The binder covered a patch of helices and loops on an Actinomycetes protein described as a methylated-DNA-[protein]-cysteine S-methyltransferase DNA binding domain-containing protein. This surface combined small glycines and alanines, which leave the backbone accessible, with several arginines and a helix bearing a glutamate and a histidine.

Target sequence: MTDTNTFELPGHAQRVLDIVDQIPSGRVSTYGLIAECLHARTGSGSARLVGQVMSRYGGASPWWRVVRADGTLPRQLRPDALAHYDDESTALVWRNPTKVDLDRAIWDPLTDA

Starting minibinder, 64 residues: LTPEQRERIRSLRELQTTPEQLESDRRIAADPSESEERRENARMLLIEDRVMRERLRRFLASLQ

A model of the two together, with the target as the first chain:
Amino acid sequence: MTDTNTFELPGHAQRVLDIVDQIPSGRVSTYGLIAECLHARTGSGSARLVGQVMSRYGGASPWWRVVRADGTLPRQLRPDALAHYDDESTALVWRNPTKVDLDRAIWDPLTDA
Amino acid sequence: LTPEQRERIRSLRELQTTPEQLESDRRIAADPSESEERRENARMLLIEDRVMRERLRRFLASLQ
């Protein structure tokens, strides 16, 4: 597992993370919008795939900028994400439970990039 | 319809979750024996699919 060779991400994972890395500070995208962008670029994609990539490989990316289509995130991620939203002045509907204000903060990688 | 509009419709339809996957996601989300992580992920997928279908509907309406 370790260091006899450089570990490389699967190609689909790298493509997802490249999109996530483009999301600007103070903005967010959704699993579905990222999936749409991936589909447009490669001919395939799904919110399921994006979710799997974020779960397994997303830790070094701005993962708090990827939210559900209703602006929420899984409960276990909310405390750490809130700190990032405060640092970036991300618009919120509520702090508790955390919900990002998508009307103000949404960034669509197909149309806003 | 322009070629770009046709392609957008096709893309949005291809991104839809299949009926089999939707049924699986609903079952997992409702199953108390599943882990919290699996249940939360299934709920995410149901939300994303609902919103994607709404986006297609709105796009089709905008072509009027």
């Amino acid at each position: 597992m370790t260091d006899t060779n450089t570990f490389e991400l699967p190609g689909h994972a790298q493509r997802v993370l490249d999109i996530v890395d483009q999301i600007p500070s103070g903005r967010v995208s959704t699993y579905g919008l990222i999936a749409e962008c991936l589909h447009a670029r490669t001919g395939s994609g799904s919110a399921r795939l994006v979710g799997q990539v974020m779960s397994r490989y997303g830790g070094a990316s701005p993962w708090w900028r990827v939210v559900r289509a209703d602006g929420t995130l899984p409960r276990q991620l909310r405390p750490d994400a809130l700190a990032h939203y405060d640092d970036e002045s991300t618009a919120l509907v509520w702090r508790n439970p955390t919900k990002v204000d998508l009307d103000r903060a949404i960034w669509d990688p197909l149309t806003d990039a | 319809l322009t070629p770009e509009q046709r392609e957008r419709i096709r893309s949005l339809r291809e991104l839809q979750t299949t009926p089999e996957q939707l049924e699986s996601d609903r079952r997992i989300a409702a199953d108390p024996s599943e882990s919290e992580e699996r249940r939360e992920n299934a709920r995410m997928l149901l939300i994303e699919d609902r919103v994607m279908r709404e986006r297609l509907r709105r796009f089709l309406a905008s072509l009027q």

The binder's first helix lay against target A35, E36 and H39, its second reached target R48, and its third ran across target Y31, G32, A47 and the loop from R68 to D70. All structures and outcomes here were computed, and none was tested in the laboratory. Each step made one or two replacements in the baseline, the best design up to that point, and was judged against it.

## Step 1: I47L

The calculation favored I47L, in the binder's third helix, and it entered the baseline. Leucine rested on target A69 and D70, just as isoleucine had, while binder E40 lost a backbone hydrogen bond with target R68 and binder E48 stopped touching that arginine. Moving the side chain's branch outward may have eased the fit against the loop, but the contacts alone did not explain the gain.

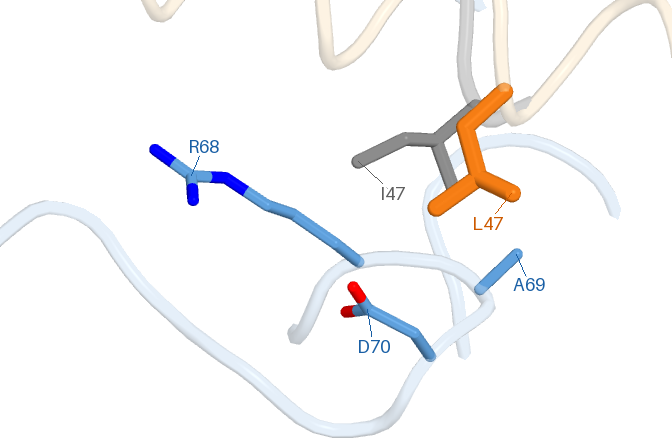
I47L, with the old side chain in gray, the new one in orange, and target R68, A69 and D70 in blue. Each close-up shows one of several predicted models, with close polar atoms joined by dashes; some don't hold up in repeat predictions, and the text doesn't count them.

## Step 2: L47A

Trimming the same position with L47A was predicted to be very harmful, so leucine stayed. Alanine made no lasting contact with the target, its single methyl group apparently too short to reach A69 and D70 on the loop.

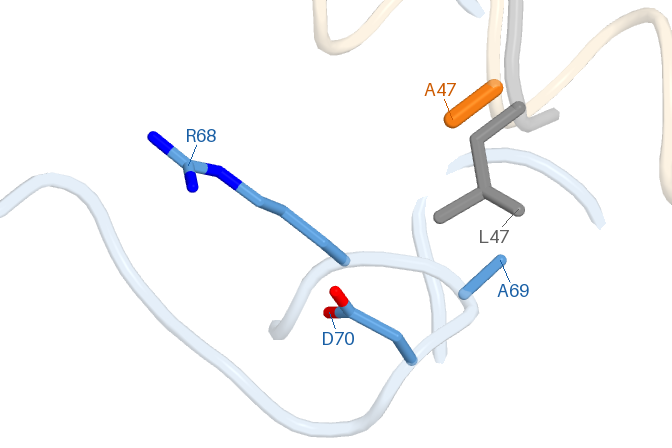
L47A beside target R68, A69 and D70.

## Step 3: D25L and L45F

D25L in the second helix and L45F in the third were together strongly disfavored, and neither was kept. Binder D25 had formed a salt bridge with target R48, which leucine only grazed. Phenylalanine at binder position 45 met target A47 and R48, as its predecessor had. Losing the charge pair was a plausible cause, although the bulkier ring could also have contributed.

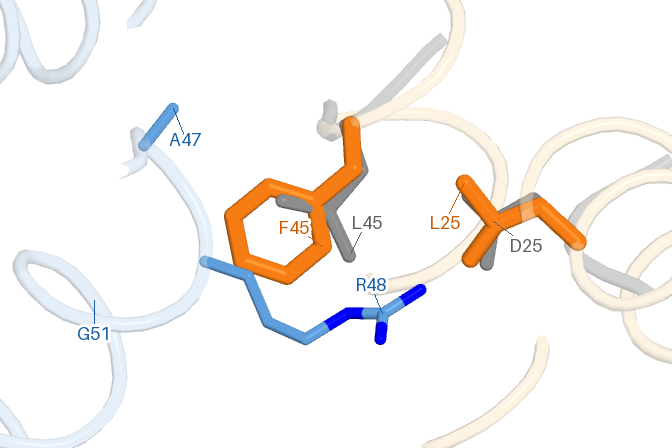
L45F and D25L near target A47, R48 and G51.

## Step 4: E14N and V51I

A variant carrying E14N and V51I was predicted to bind more weakly and was set aside. In the first helix, the shorter asparagine still touched target H39 but lacked the glutamate's hydrogen bond to it. In the third, isoleucine sat on target A69 as valine had. The missing hydrogen bond offered the readier explanation, but neither replacement was tried alone.

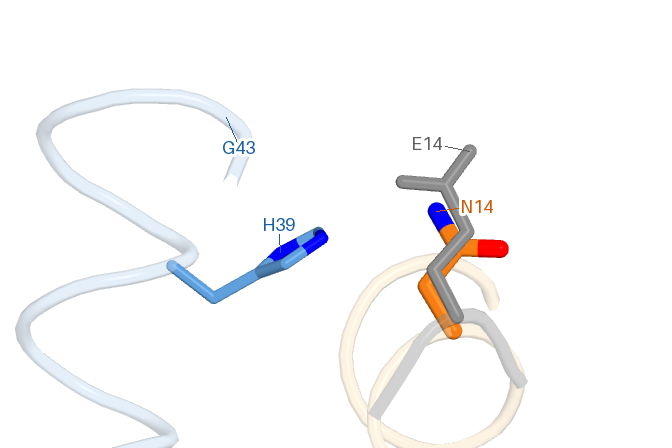
E14N with target H39 and G43.

## Step 5: S11Q and E40Y

The pair S11Q and E40Y was predicted to be harmless but no real help, leaving the baseline unchanged. In the first helix, serine's hydrogen bond to target H39 gave way to a glutamine that leaned on H39 and bonded to the backbone of target E36. In the third, tyrosine replaced a salt bridge to target R68 with hydrogen bonds to R68 and the L73 backbone, and lay against target R68, L73 and P74. These new contacts may simply have offset the ones given up.

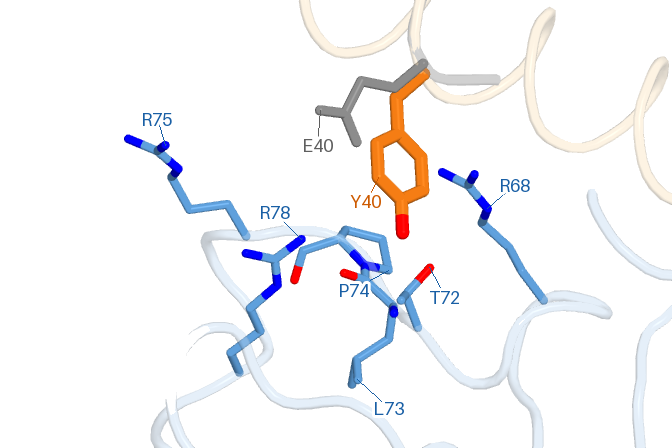
E40Y among target R68, L73, P74, R75 and R78.

## Step 6: L47E and R55E

Two glutamates in the third helix, L47E and R55E, were heavily disfavored by the calculation and discarded. The variant could not be placed reliably on the target, so only the old contacts offered clues. Binder L47 had covered target A69 and D70, while binder R55 had touched target L33 and paired with E36. In that arrangement each new glutamate would have faced an acidic residue, suggesting repulsion at either or both sites.

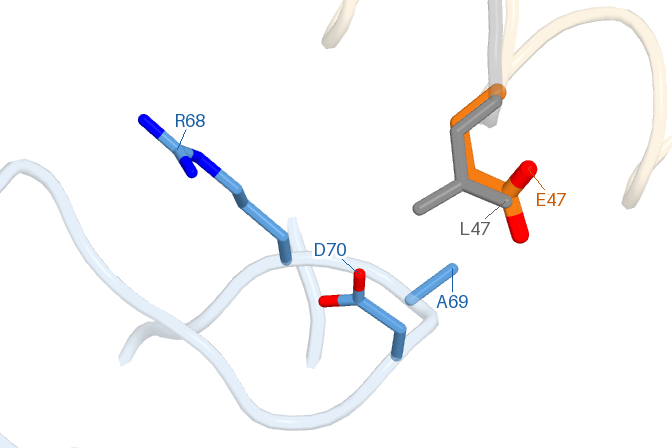
L47E laid onto the earlier design's pose, with target R68, A69 and D70.

## Step 7: L45N

With L45N, the design was predicted to bind much more weakly, and the baseline stood. Leucine had spanned target A47 and R48, whereas asparagine touched only R48. A small polar amide was probably a poor substitute next to an alanine methyl group and the hydrocarbon stem of an arginine.

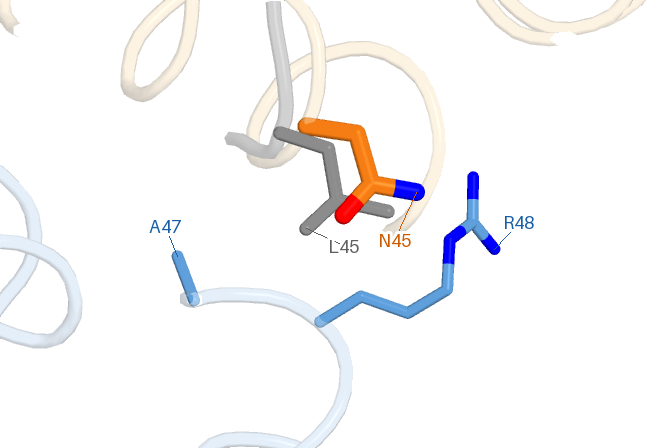
L45N facing target A47 and R48.

## Step 8: L47R

The calculation strongly disfavored L47R, which was not kept. Arginine lay against target D70 and formed a salt bridge with it, but gave up leucine's contact with target A69. A charge pair on a protein surface competes with water, and this one seemingly could not repay the loss of a compact nonpolar contact.

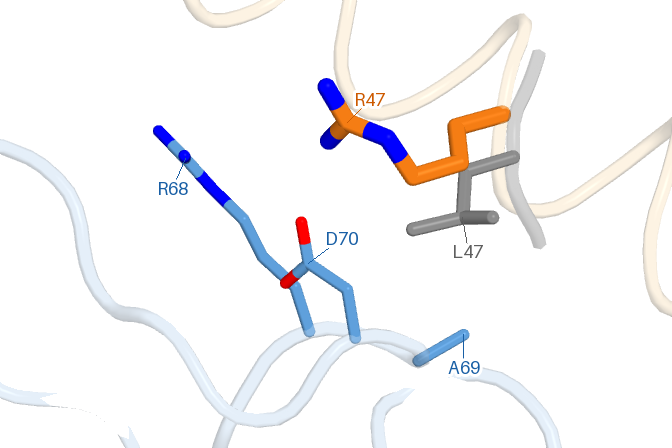
L47R alongside target R68, A69 and D70.

## Step 9: L12F

L12F, in the first helix, was predicted to be helpful and joined I47L in the baseline. Leucine had rested against target E36, yet phenylalanine hardly brushed it, so the interface contacts did not account for the result. The ring might instead have helped the binder's own helices settle together.

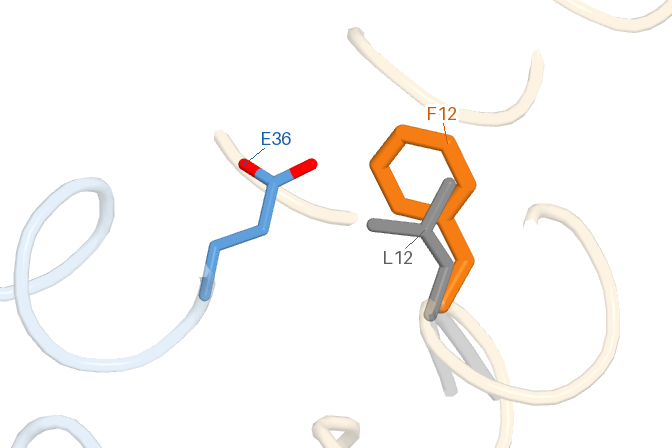
L12F near target E36.

## Step 10: E48D

Shortening a third-helix glutamate through E48D was predicted to be very harmful, and glutamate was retained. Binder E48 had fitted against target Y31, A47 and A69 while hydrogen bonding to the backbone of both G32 and A69. Aspartate kept only the bond to target G32 and the contact with target A47. Since the charge was the same, the likely problem was reach: with one methylene fewer, the side chain no longer linked the target's helix and loop.

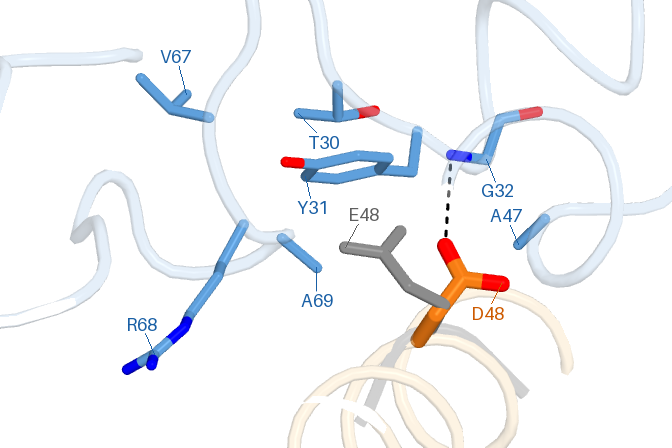
E48D surrounded by target Y31, G32, A47, R68 and A69.

## Step 11: R8F and E48S

Combining R8F with E48S was strongly disfavored, and both were dropped. No trustworthy bound arrangement emerged. Phenylalanine could not supply the first helix's salt bridge from binder R8 to target E36, and serine was presumably too short to span the backbone of target G32 and A69. The previous step made binder position 48 a suspect, without clearing R8F.

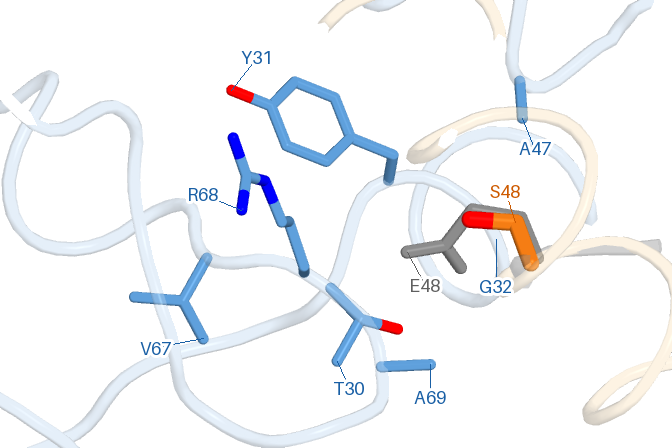
E48S laid onto the earlier design's pose, with target Y31, G32, A47 and A69.

## Step 12: L45H

L45H was predicted to weaken binding greatly, so leucine again remained. The variant's position on the target was too uncertain to assign new contacts. Histidine is more polar and rigid than leucine and, like asparagine, may have been ill suited to the nonpolar parts of target A47 and R48.

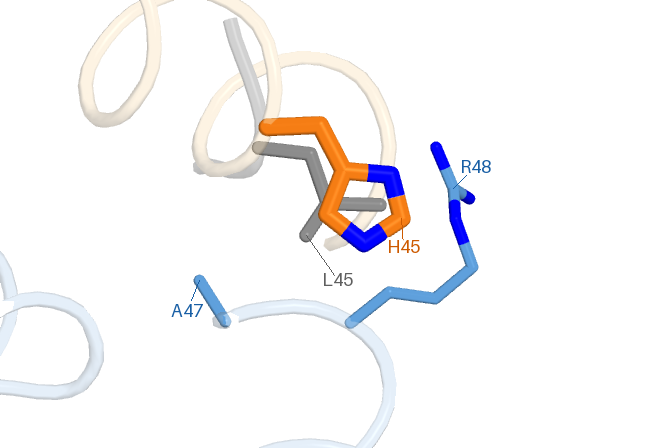
L45H laid onto the earlier design's pose, next to target A47 and R48.

## Step 13: M44F and M52L

Exchanging two third-helix methionines, M44F and M52L, gave a design predicted to bind more tightly, and both were carried forward. Phenylalanine kept methionine's contacts with target Y31 and R68, whose flat groups can suit an aromatic ring. Leucine at binder position 52 held on to target E36 but no longer touched G32.

Nearby, binder E40 settled against target R68 and R75, and binder R43 came close to the similarly charged target R75. Binder L45 lost contact with target A47, as did binder E48 with target Y31. Side chains less flexible than methionine may have cost less to order at the interface, though the gain could not be assigned to either replacement.

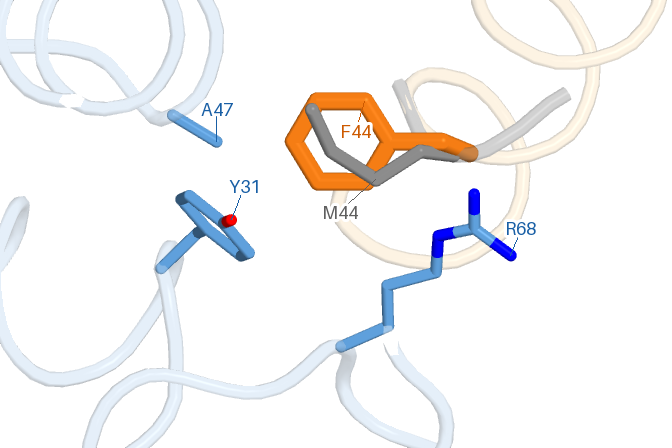
M44F with target Y31, A47 and R68.

## Step 14: L15D

The first-helix replacement L15D was heavily disfavored and went no further. Leucine had nestled among target A35, E36, H39 and G45, and with aspartate the calculation found no dependable placement for the binder. A carboxylate there would probably have had to shed water while sitting beside the negative charge of target E36.

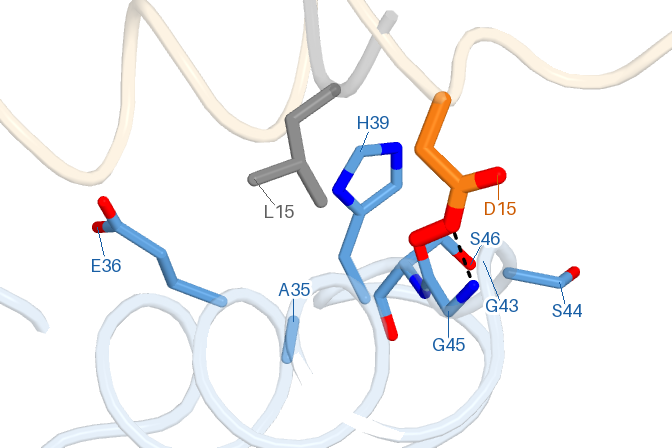
L15D amid target A35, E36, H39 and G45.

## Step 15: L47A

Tried on the updated baseline, L47A was predicted to be harmful, though less so than in step 2, and was not adopted. Alanine again failed to hold target A69 and D70. Binder E40 also lost its contact with target R75, and binder R43 no longer sat near that arginine. Any relief from separating the positive charges seemed too small to make up for the lost packing.

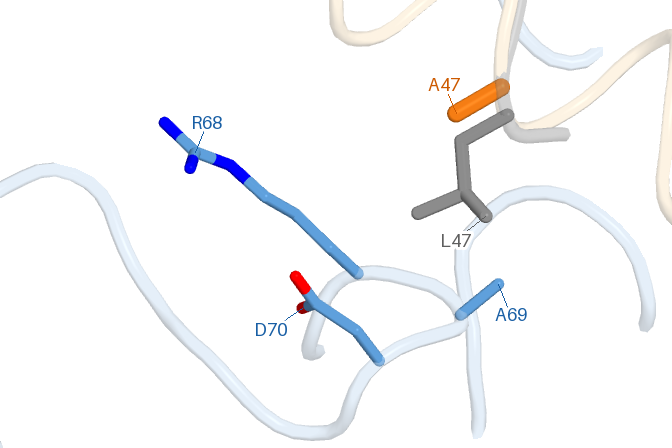
L47A opposite target R68, A69 and D70.

## Step 16: Q21G and E40Q

Much weaker binding was predicted for Q21G with E40Q, and the baseline was unchanged. Binder Q21, in the second helix, had leaned on target R48. Binder E40 had touched target R68 and R75 and formed salt bridges with R68 and R78. Neither new residue kept a stable contact, although binder F44 gained one with target A47. Removing a negative charge beside several arginines was a likely cost, and glycine may also have loosened its helix.

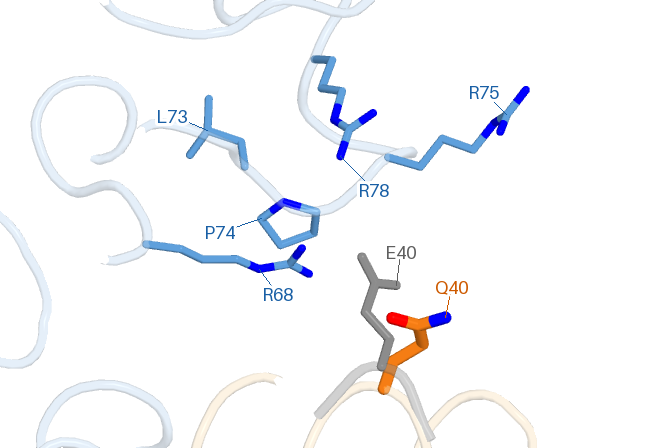
E40Q near target R68, R75 and R78.

## Step 17: S11L

The calculation disfavored S11L, so serine stayed. Leucine touched target E36, H39 and A40 but could not make serine's hydrogen bond to H39. Elsewhere, binder L52 lost contact with target E36, and binder R43 was no longer close to target R75. Glutamine, tolerated as part of a pair in step 5, had made a hydrogen bond of its own, which suggested that this position suited a polar side chain.

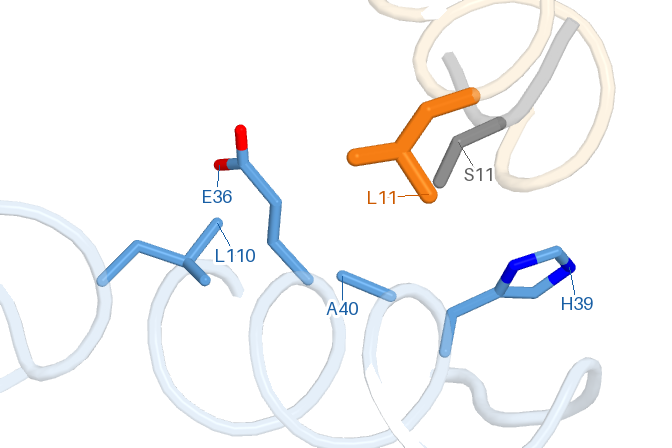
S11L with target E36, H39, A40 and L110.

## The resulting design

The best design was the baseline from step 13, carrying L12F, M44F, I47L and M52L. The calculation strongly favored it over the start and modelled its interface with confidence.

Final sequence: LTPEQRERIRSFRELQTTPEQLESDRRIAADPSESEERRENARFLLLEDRVLRERLRRFLASLQ

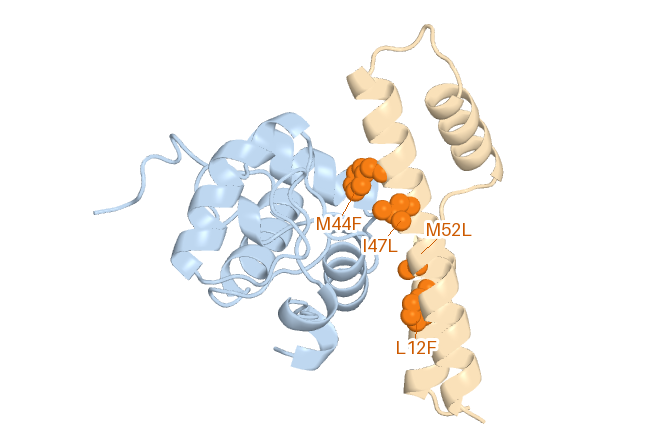
The final complex, with the target in pale blue, the binder in pale orange and the side chains that differ from the start as orange spheres.

## What the predictions favored on this target

Along the binder's third helix, the predictions favored a glutamate at position 48, long enough to reach the backbone of both target G32 and A69, with leucines at 45 and 47. Leucine at 47 was preferred to isoleucine, alanine and arginine against target A69 and D70, and at 45 it was preferred to asparagine and histidine. Binder F44 and L52 were favored as a pair. In the first helix, the preferred residues were a nonpolar leucine at 15, a hydrogen-bonding side chain at 11 and, for unclear reasons, phenylalanine at 12.

Around these, the favored design matched the target's polar groups: binder D25 with target R48, binder E40 with target R68 and R78, binder R8 and R55 with target E36, and binder E14 with target H39. These positions were changed only in paired replacements, so their individual worth remained uncertain, and tyrosine at 40 was tolerated alongside S11Q. Above all, the predictions argued against shortening binder E48 or L47, and against putting charged or polar side chains in place of the leucines at binder positions 15, 45 and 47, even where a new salt bridge could form.